# Mutations in a minibinder directed at a phosphopantetheine-binding protein

The target was a phosphopantetheine-binding protein from Micromonosporaceae, or possibly one domain of it, and the binder was a 94-residue minibinder.

Target sequence: MSHWIESLFTGLLPEATIAAAVADYPAYRDVDLAELGLESLATMQIAIRMTELFNYEIDYEAFTIGALQTLGGIERQLGLALTEV

Starting binder sequence: SEEIFEEVEEKLEILEEAADASDEEIRKLFEEFRRLLKKIRELKEKGESEEKIEEVIKEASEVLAKLLDKNADSPKTQKRILDVYYVVLQLGDN

The site on the target comprised the helical residues Ser40, Leu41, Thr43, Met44, Gln45, Ala47, Ile48, Thr51 and Ile65, with the loop residues Ile58 and Tyr60 through Thr64. The binder faced it with helices 3 and 4. All structures and binding outcomes described here were computed, not measured. Each variant was compared with its parent, the best design up to that point, and mutations always refer to the binder.

## Tyr86→Arg

With Tyr86→Arg, predicted binding held steady. Tyr86, in helix 4, had rested against target Ile48. Arginine kept that contact and added a hydrogen bond to target Thr51, while binder Ala65 lost touch with target Leu41. The exchange brought no net advantage, and the parent was retained.

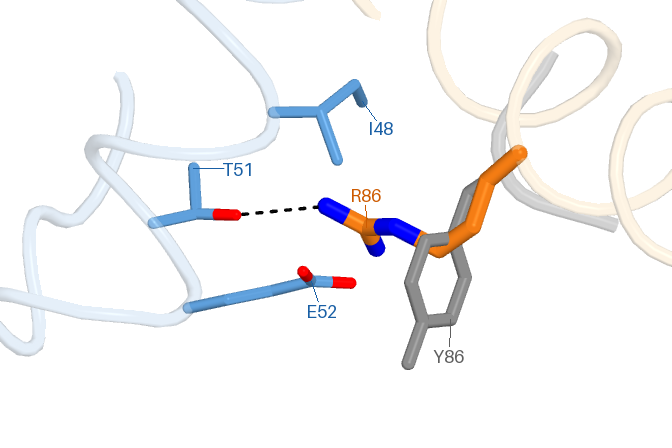
Tyr86→Arg beside target Ile48, Thr51 and Glu52, with the old side chain in gray, the new one in orange and target residues in blue. The close-ups each come from a single predicted structure, whose polar contacts are dashed; the text goes by what most predictions agree on, which may be fewer bonds.

## Leu64→Val

Computationally, the binder carrying Leu64→Val bound less well than the parent and was set aside. The helix 3 leucine had lain against target Met44, whereas the variant could not be placed reliably on the target. Valine is shorter and less suited to a helix, and either property may have mattered.

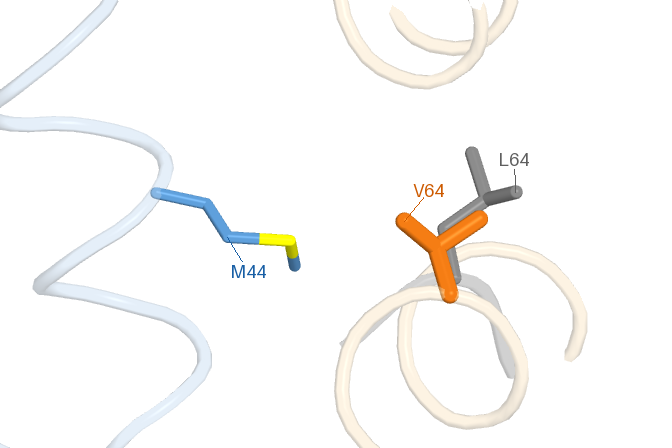
Leu64→Val with target Met44.

## Glu62→Val

Glu62→Val was predicted to leave binding essentially unchanged. Glutamate and valine alike only grazed target Leu41 from helix 3, so a hydrophobic side chain apparently had little to gain there. The parent kept its glutamate.

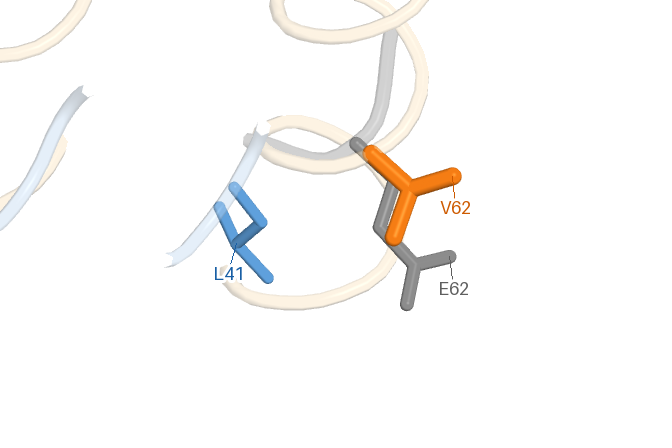
Glu62→Val with target Leu41.

## Asp69→Asn + Pro75→Ile

Asp69→Asn + Pro75→Ile was expected to bind more weakly than the parent and was dropped. Asp69 in helix 3 had hydrogen-bonded to target Ser40, and Pro75 in helix 4 had touched target Phe63. No dependable binding geometry emerged. Either the weaker acceptor of a neutral amide or the loss of proline's compact ring could have been responsible.

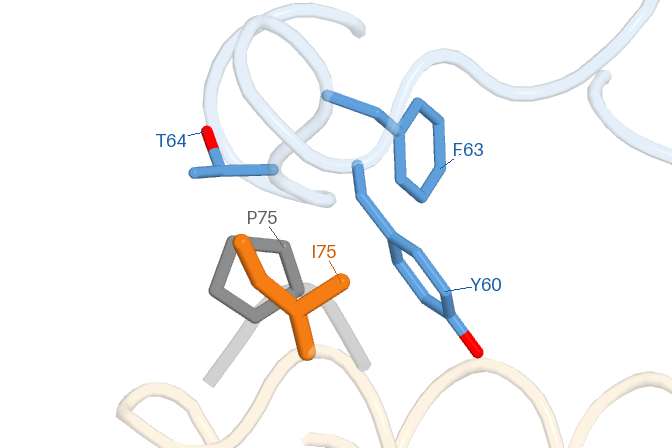
Pro75→Ile with target Tyr60, Phe63 and Thr64.

## Lys28→Glu + Gln78→Val + Arg80→Gln + Tyr85→Leu

The model suggested that Lys28→Glu + Gln78→Val + Arg80→Gln + Tyr85→Leu lowered affinity, and the variant, whose placement was uncertain, was discarded. In helix 4, Gln78 had contacted target Ile65 and hydrogen-bonded to its backbone, while Tyr85 had covered target Leu41, Met44, Gln45 and Ile48. Arg80 only brushed target Tyr60, and Lys28 in helix 2 had no stable partner on the target. Shrinking residues 78 and 85 was a plausible cause, though neither change was isolated.

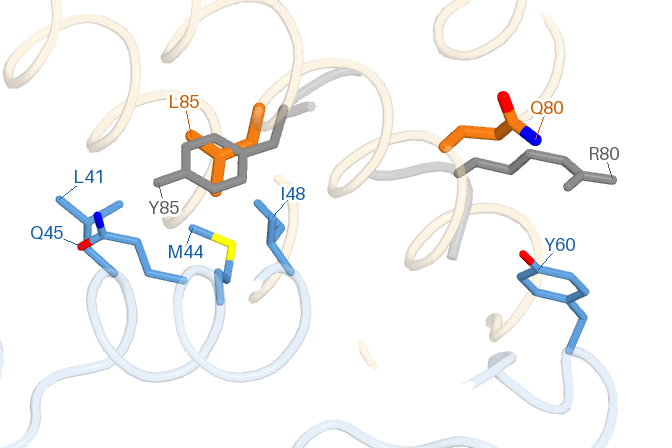
Tyr85→Leu and Arg80→Gln with target Leu41, Met44, Gln45, Ile48 and Tyr60.

## Ile81→Leu + Leu82→Asn

According to the model, Ile81→Leu + Leu82→Asn probably impaired recognition severely, and the parent stood. In helix 4, Ile81 had scarcely reached target Met44, but Leu82 had sat among target Met44, Ala47 and Phe63. The variant found no convincing position. Burying a polar amide among nonpolar groups is costly, which made Asn82 the likelier culprit.

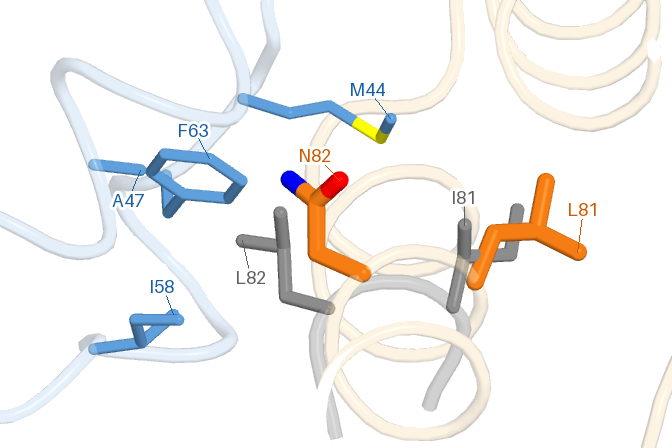
Leu82→Asn and Ile81→Leu, overlaid on the parent's pose, with target Met44, Ala47, Ile58 and Phe63.

## Arg80→Leu

For Arg80→Leu, the prediction was that binding stayed about the same. The arginine's marginal contact with target Tyr60 disappeared, and leucine formed no lasting replacement. This helix 4 position seemed to contribute little in this parent, which was kept.

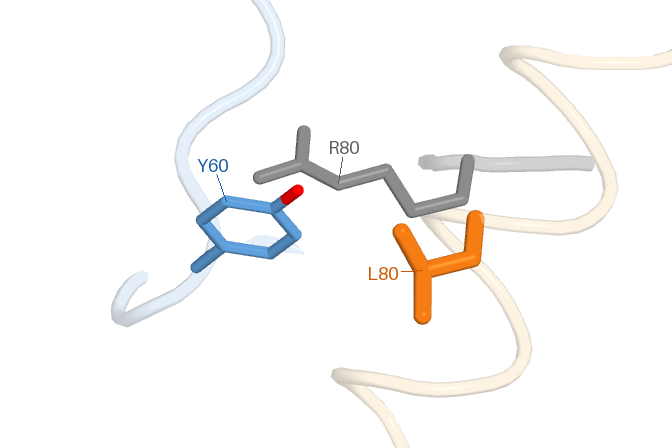
Arg80→Leu with target Tyr60.

## Lys79→Ala

In the computed comparison, the binder carrying Lys79→Ala bound better and became the parent. Lys79 in helix 4 had contacted target Ile58 and Tyr60, and alanine kept only Tyr60. However, binder Arg80 and Asp83 now settled against that tyrosine, with Asp83 also hydrogen-bonding to it. Removing the long lysine apparently let the target loop fit more closely against the helix.

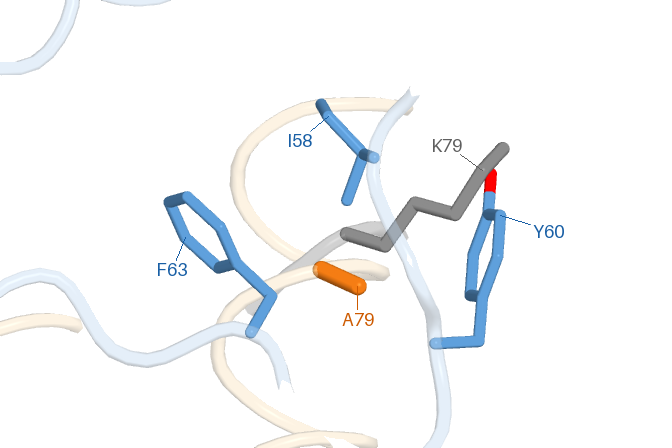
Lys79→Ala with target Ile58, Tyr60 and Phe63.

## Tyr86→Glu

Tyr86→Glu was predicted to make little difference to binding and was not adopted. Glutamate still touched target Ile48. Since aromatic, basic and acidic residues had fared alike here, the contact probably needed only the carbon stem of a side chain.

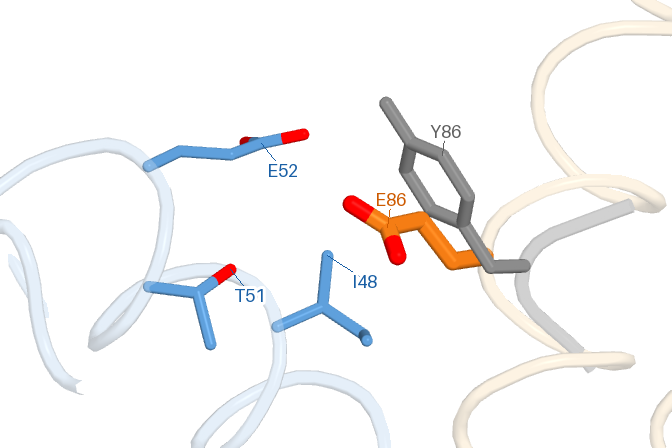
Tyr86→Glu with target Ile48, Thr51 and Glu52.

## Arg34→Lys + Ile81→Val + Tyr86→Arg

Arg34→Lys + Ile81→Val + Tyr86→Arg came out ahead in predicted binding, and all three mutations were carried forward. Residue 34 in helix 2 made no persistent target contact in either form, and Val81 skimmed target Met44 as isoleucine had. Arg86 again kept target Ile48 and hydrogen-bonded to target Thr51. Because that mutation had been neutral alone in an earlier parent, the gain could not be assigned to this bond.

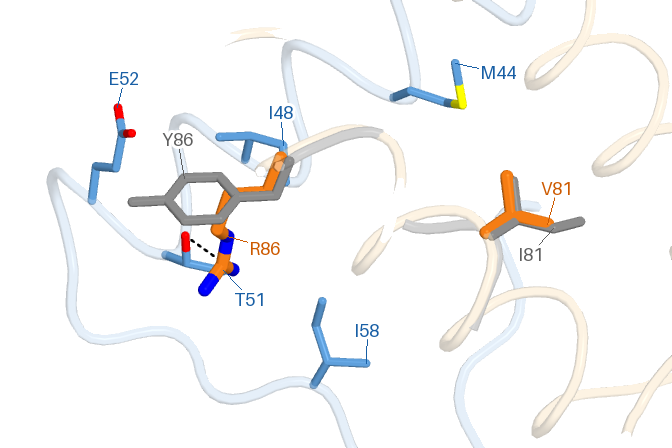
Tyr86→Arg and Ile81→Val with target Met44, Ile48, Thr51, Glu52 and Ile58.

## Glu62→Lys + Asp69→Trp + Ala79→Val + Tyr85→Arg

The model indicated that Glu62→Lys + Asp69→Trp + Ala79→Val + Tyr85→Arg left affinity far lower, with no reliable pose, and the variant was rejected. Glu62 had been peripheral to target Leu41, but the other mutations altered established contacts. Tryptophan removed the carboxylate that bonded to target Ser40, valine added bulk beside target Tyr60, and arginine brought charge to the largely nonpolar patch around target Met44 and Ile48. Any of these could have contributed.

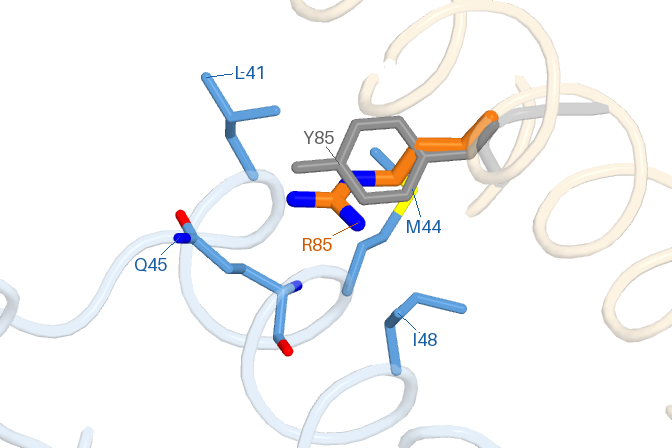
Tyr85→Arg, overlaid on the parent's pose, with target Leu41, Met44, Gln45 and Ile48.

## Ala65→Val + Ala79→Phe

By the model's estimate, Ala65→Val + Ala79→Phe greatly impaired recognition, and both alanines were retained. Val65 in helix 3 added target Met44 to its existing neighbours Ser40 and Leu41, while Phe79 reached target Ile58 as well as Tyr60. Binder Lys76 gained contact and a backbone hydrogen bond with target Tyr60, and binder Leu82 traded target Ile58 for Ala47.

However, binder Asp69 lost its bond to target Ser40, and binder Arg80 left target Tyr60. The larger side chains seemed to have shifted the helices, so their added contacts came at the expense of fit.

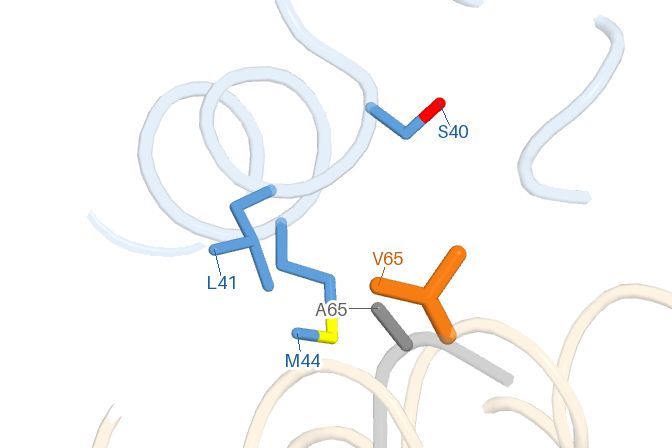
Ala65→Val with target Ser40, Leu41 and Met44.

## Leu64→Tyr + Ala65→Met + Ala79→Phe + Tyr85→His

With Leu64→Tyr + Ala65→Met + Ala79→Phe + Tyr85→His, predicted binding worsened sharply, and the parent was unchanged. The variant could not be docked with confidence. It enlarged Leu64, by now only marginally against target Met44, along with the alanines facing target Ser40, Leu41 and Tyr60. It also put a smaller, more polar ring over target Met44 and Ile48. Crowding was a reasonable but unproven explanation.

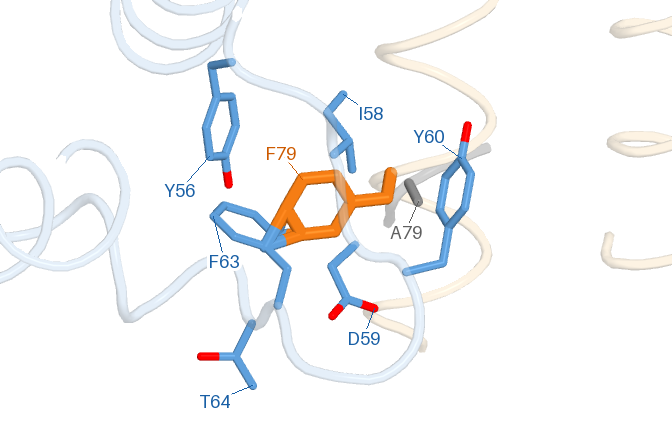
Ala79→Phe with target Tyr56, Ile58, Asp59, Tyr60, Phe63 and Thr64.

## Leu64→Ala

Computationally, Leu64→Ala compared unfavorably with the parent and was not kept. Both residues made only glancing contact with target Met44, so the contacts did not explain the loss. As valine had also fared worse, leucine's length may have supported the binder's own packing near the interface.

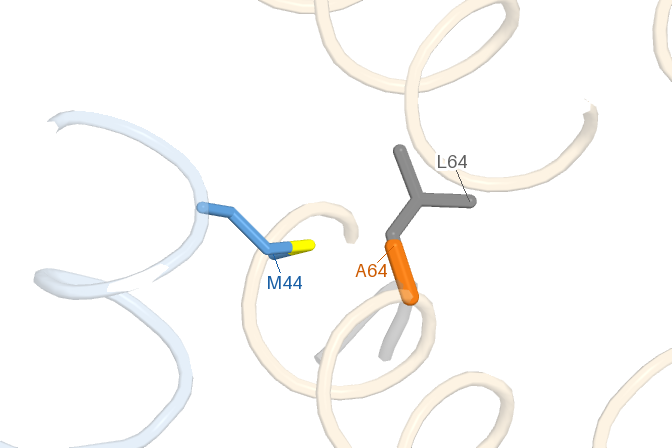
Leu64→Ala with target Met44.

## Tyr85→Phe

Tyr85→Phe was predicted to strengthen binding and gave the next parent. Phenylalanine covered the same target residues as tyrosine: Leu41, Met44, Gln45 and Ile48. Only the hydroxyl was removed, which suggested that this mostly hydrophobic surface preferred a ring with no polar group to desolvate.

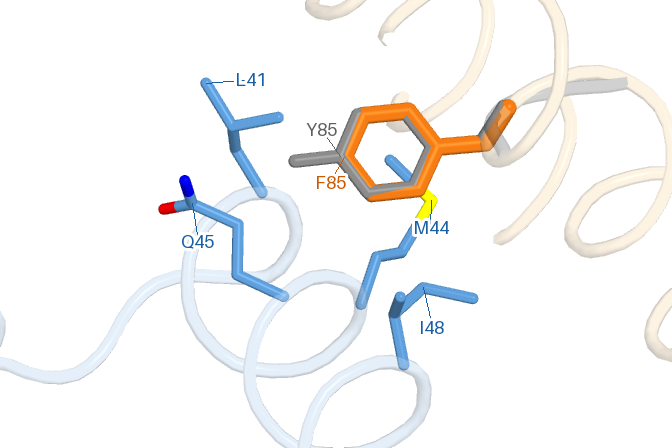
Tyr85→Phe with target Leu41, Met44, Gln45 and Ile48.

## Ser61→Thr + Lys76→Ala + Arg80→Gln + Arg86→Leu

Ser61→Thr + Lys76→Ala + Arg80→Gln + Arg86→Leu was expected to fall far behind the parent in binding and was abandoned. Its position on the target was unresolved. Ser61 in helix 3 had lightly touched target Leu41 and Met44, while Arg80 and Arg86 had lain against target Tyr60 and Ile48, respectively. Lys76 in helix 4 had formed a backbone hydrogen bond with target Tyr60 and a salt bridge with target Glu61. Losing that bridge, and several positive charges facing an acidic target, may have been the cause.

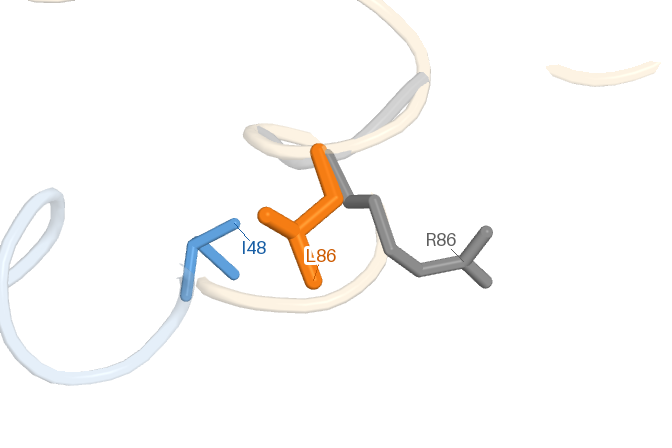
Arg86→Leu, overlaid on the parent's pose, with target Ile48.

## Leu68→Phe + Gln78→Leu

The model suggested that Leu68→Phe + Gln78→Leu raised affinity, and the pair was adopted. Phe68 in helix 3 kept target Met44 and Ile65 and extended to Phe63. Leu78 gave up glutamine's hydrogen bond to the backbone of target Ile65, but still contacted target Phe63 and Ile65 and added Thr64. Binder Arg86 also regained its bond to target Thr51. Fuller hydrophobic packing apparently outweighed the lost bond, although neither mutation could be credited alone.

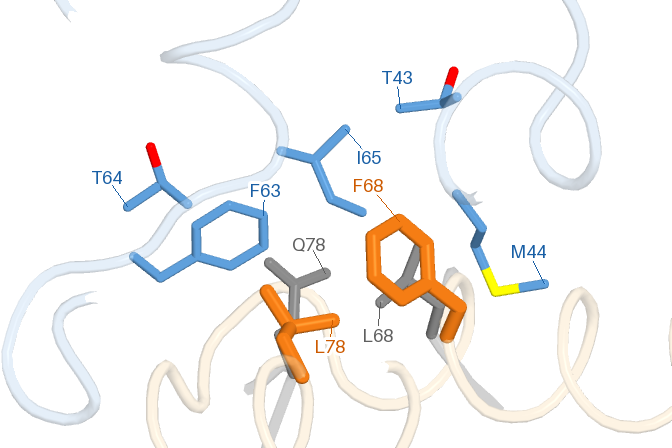
Gln78→Leu and Leu68→Phe with target Thr43, Met44, Phe63, Thr64 and Ile65.

## Lys11→Gln + Leu37→Phe + Leu43→Ala + Lys76→Arg

According to the model, Lys11→Gln + Leu37→Phe + Leu43→Ala + Lys76→Arg probably enhanced recognition, and all four mutations were kept. Binder residues 11, 37 and 43, in helices 1 and 2, had no sustained target contact before or after. Arg76 preserved the backbone bond to target Tyr60 and formed a salt bridge with target Glu61, which lysine had lacked in this parent. The guanidinium group may have held that bridge more readily, but effects on the binder's fold could not be excluded.

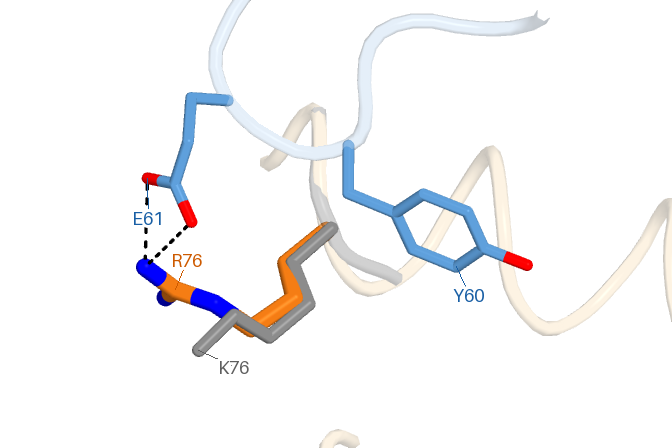
Lys76→Arg with target Tyr60 and Glu61.

## The resulting design and the preferences of the site

This last variant was the best overall. Its interface was modelled with confidence, and its predicted binding was far better than that of the starting design.

Final binder sequence: SEEIFEEVEEQLEILEEAADASDEEIRKLFEEFKRLFKKIREAKEKGESEEKIEEVIKEASEVLAKLFDKNADSPRTLARVLDVFRVVLQLGDN

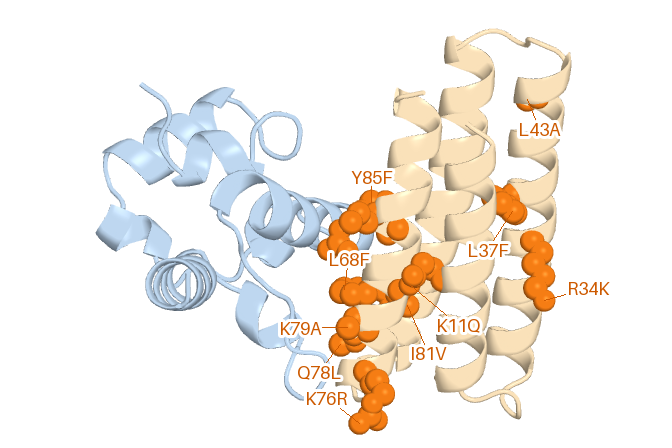
The whole final complex, with the target in pale blue, the binder in pale orange and side chains that differ from the start as orange spheres.

The predictions favored a hydrophobic centre built from binder Phe68, Leu78 and Leu82 over target Met44, Phe63 and Ile65, with Phe85 covering target Leu41, Met44, Gln45 and Ile48. Around it, they favored keeping binder Asp69 bonded to target Ser40, Pro75 against target Phe63, Asp83 bonded to target Tyr60, and a basic residue at 76 near target Glu61. Binder position 79 did best with alanine, which apparently left room for target Tyr60, and position 64 with leucine. Positions 62, 80 and 86 tolerated the single substitutions tried.

The designs predicted to bind worse shortened Leu64, enlarged Ala65 or Ala79, replaced Asp69, or placed polar or charged side chains such as Asn82, His85 or Arg85 on the hydrophobic surface. Apart from those at position 64, these changes were seen only in combination, so the case for avoiding each was less certain.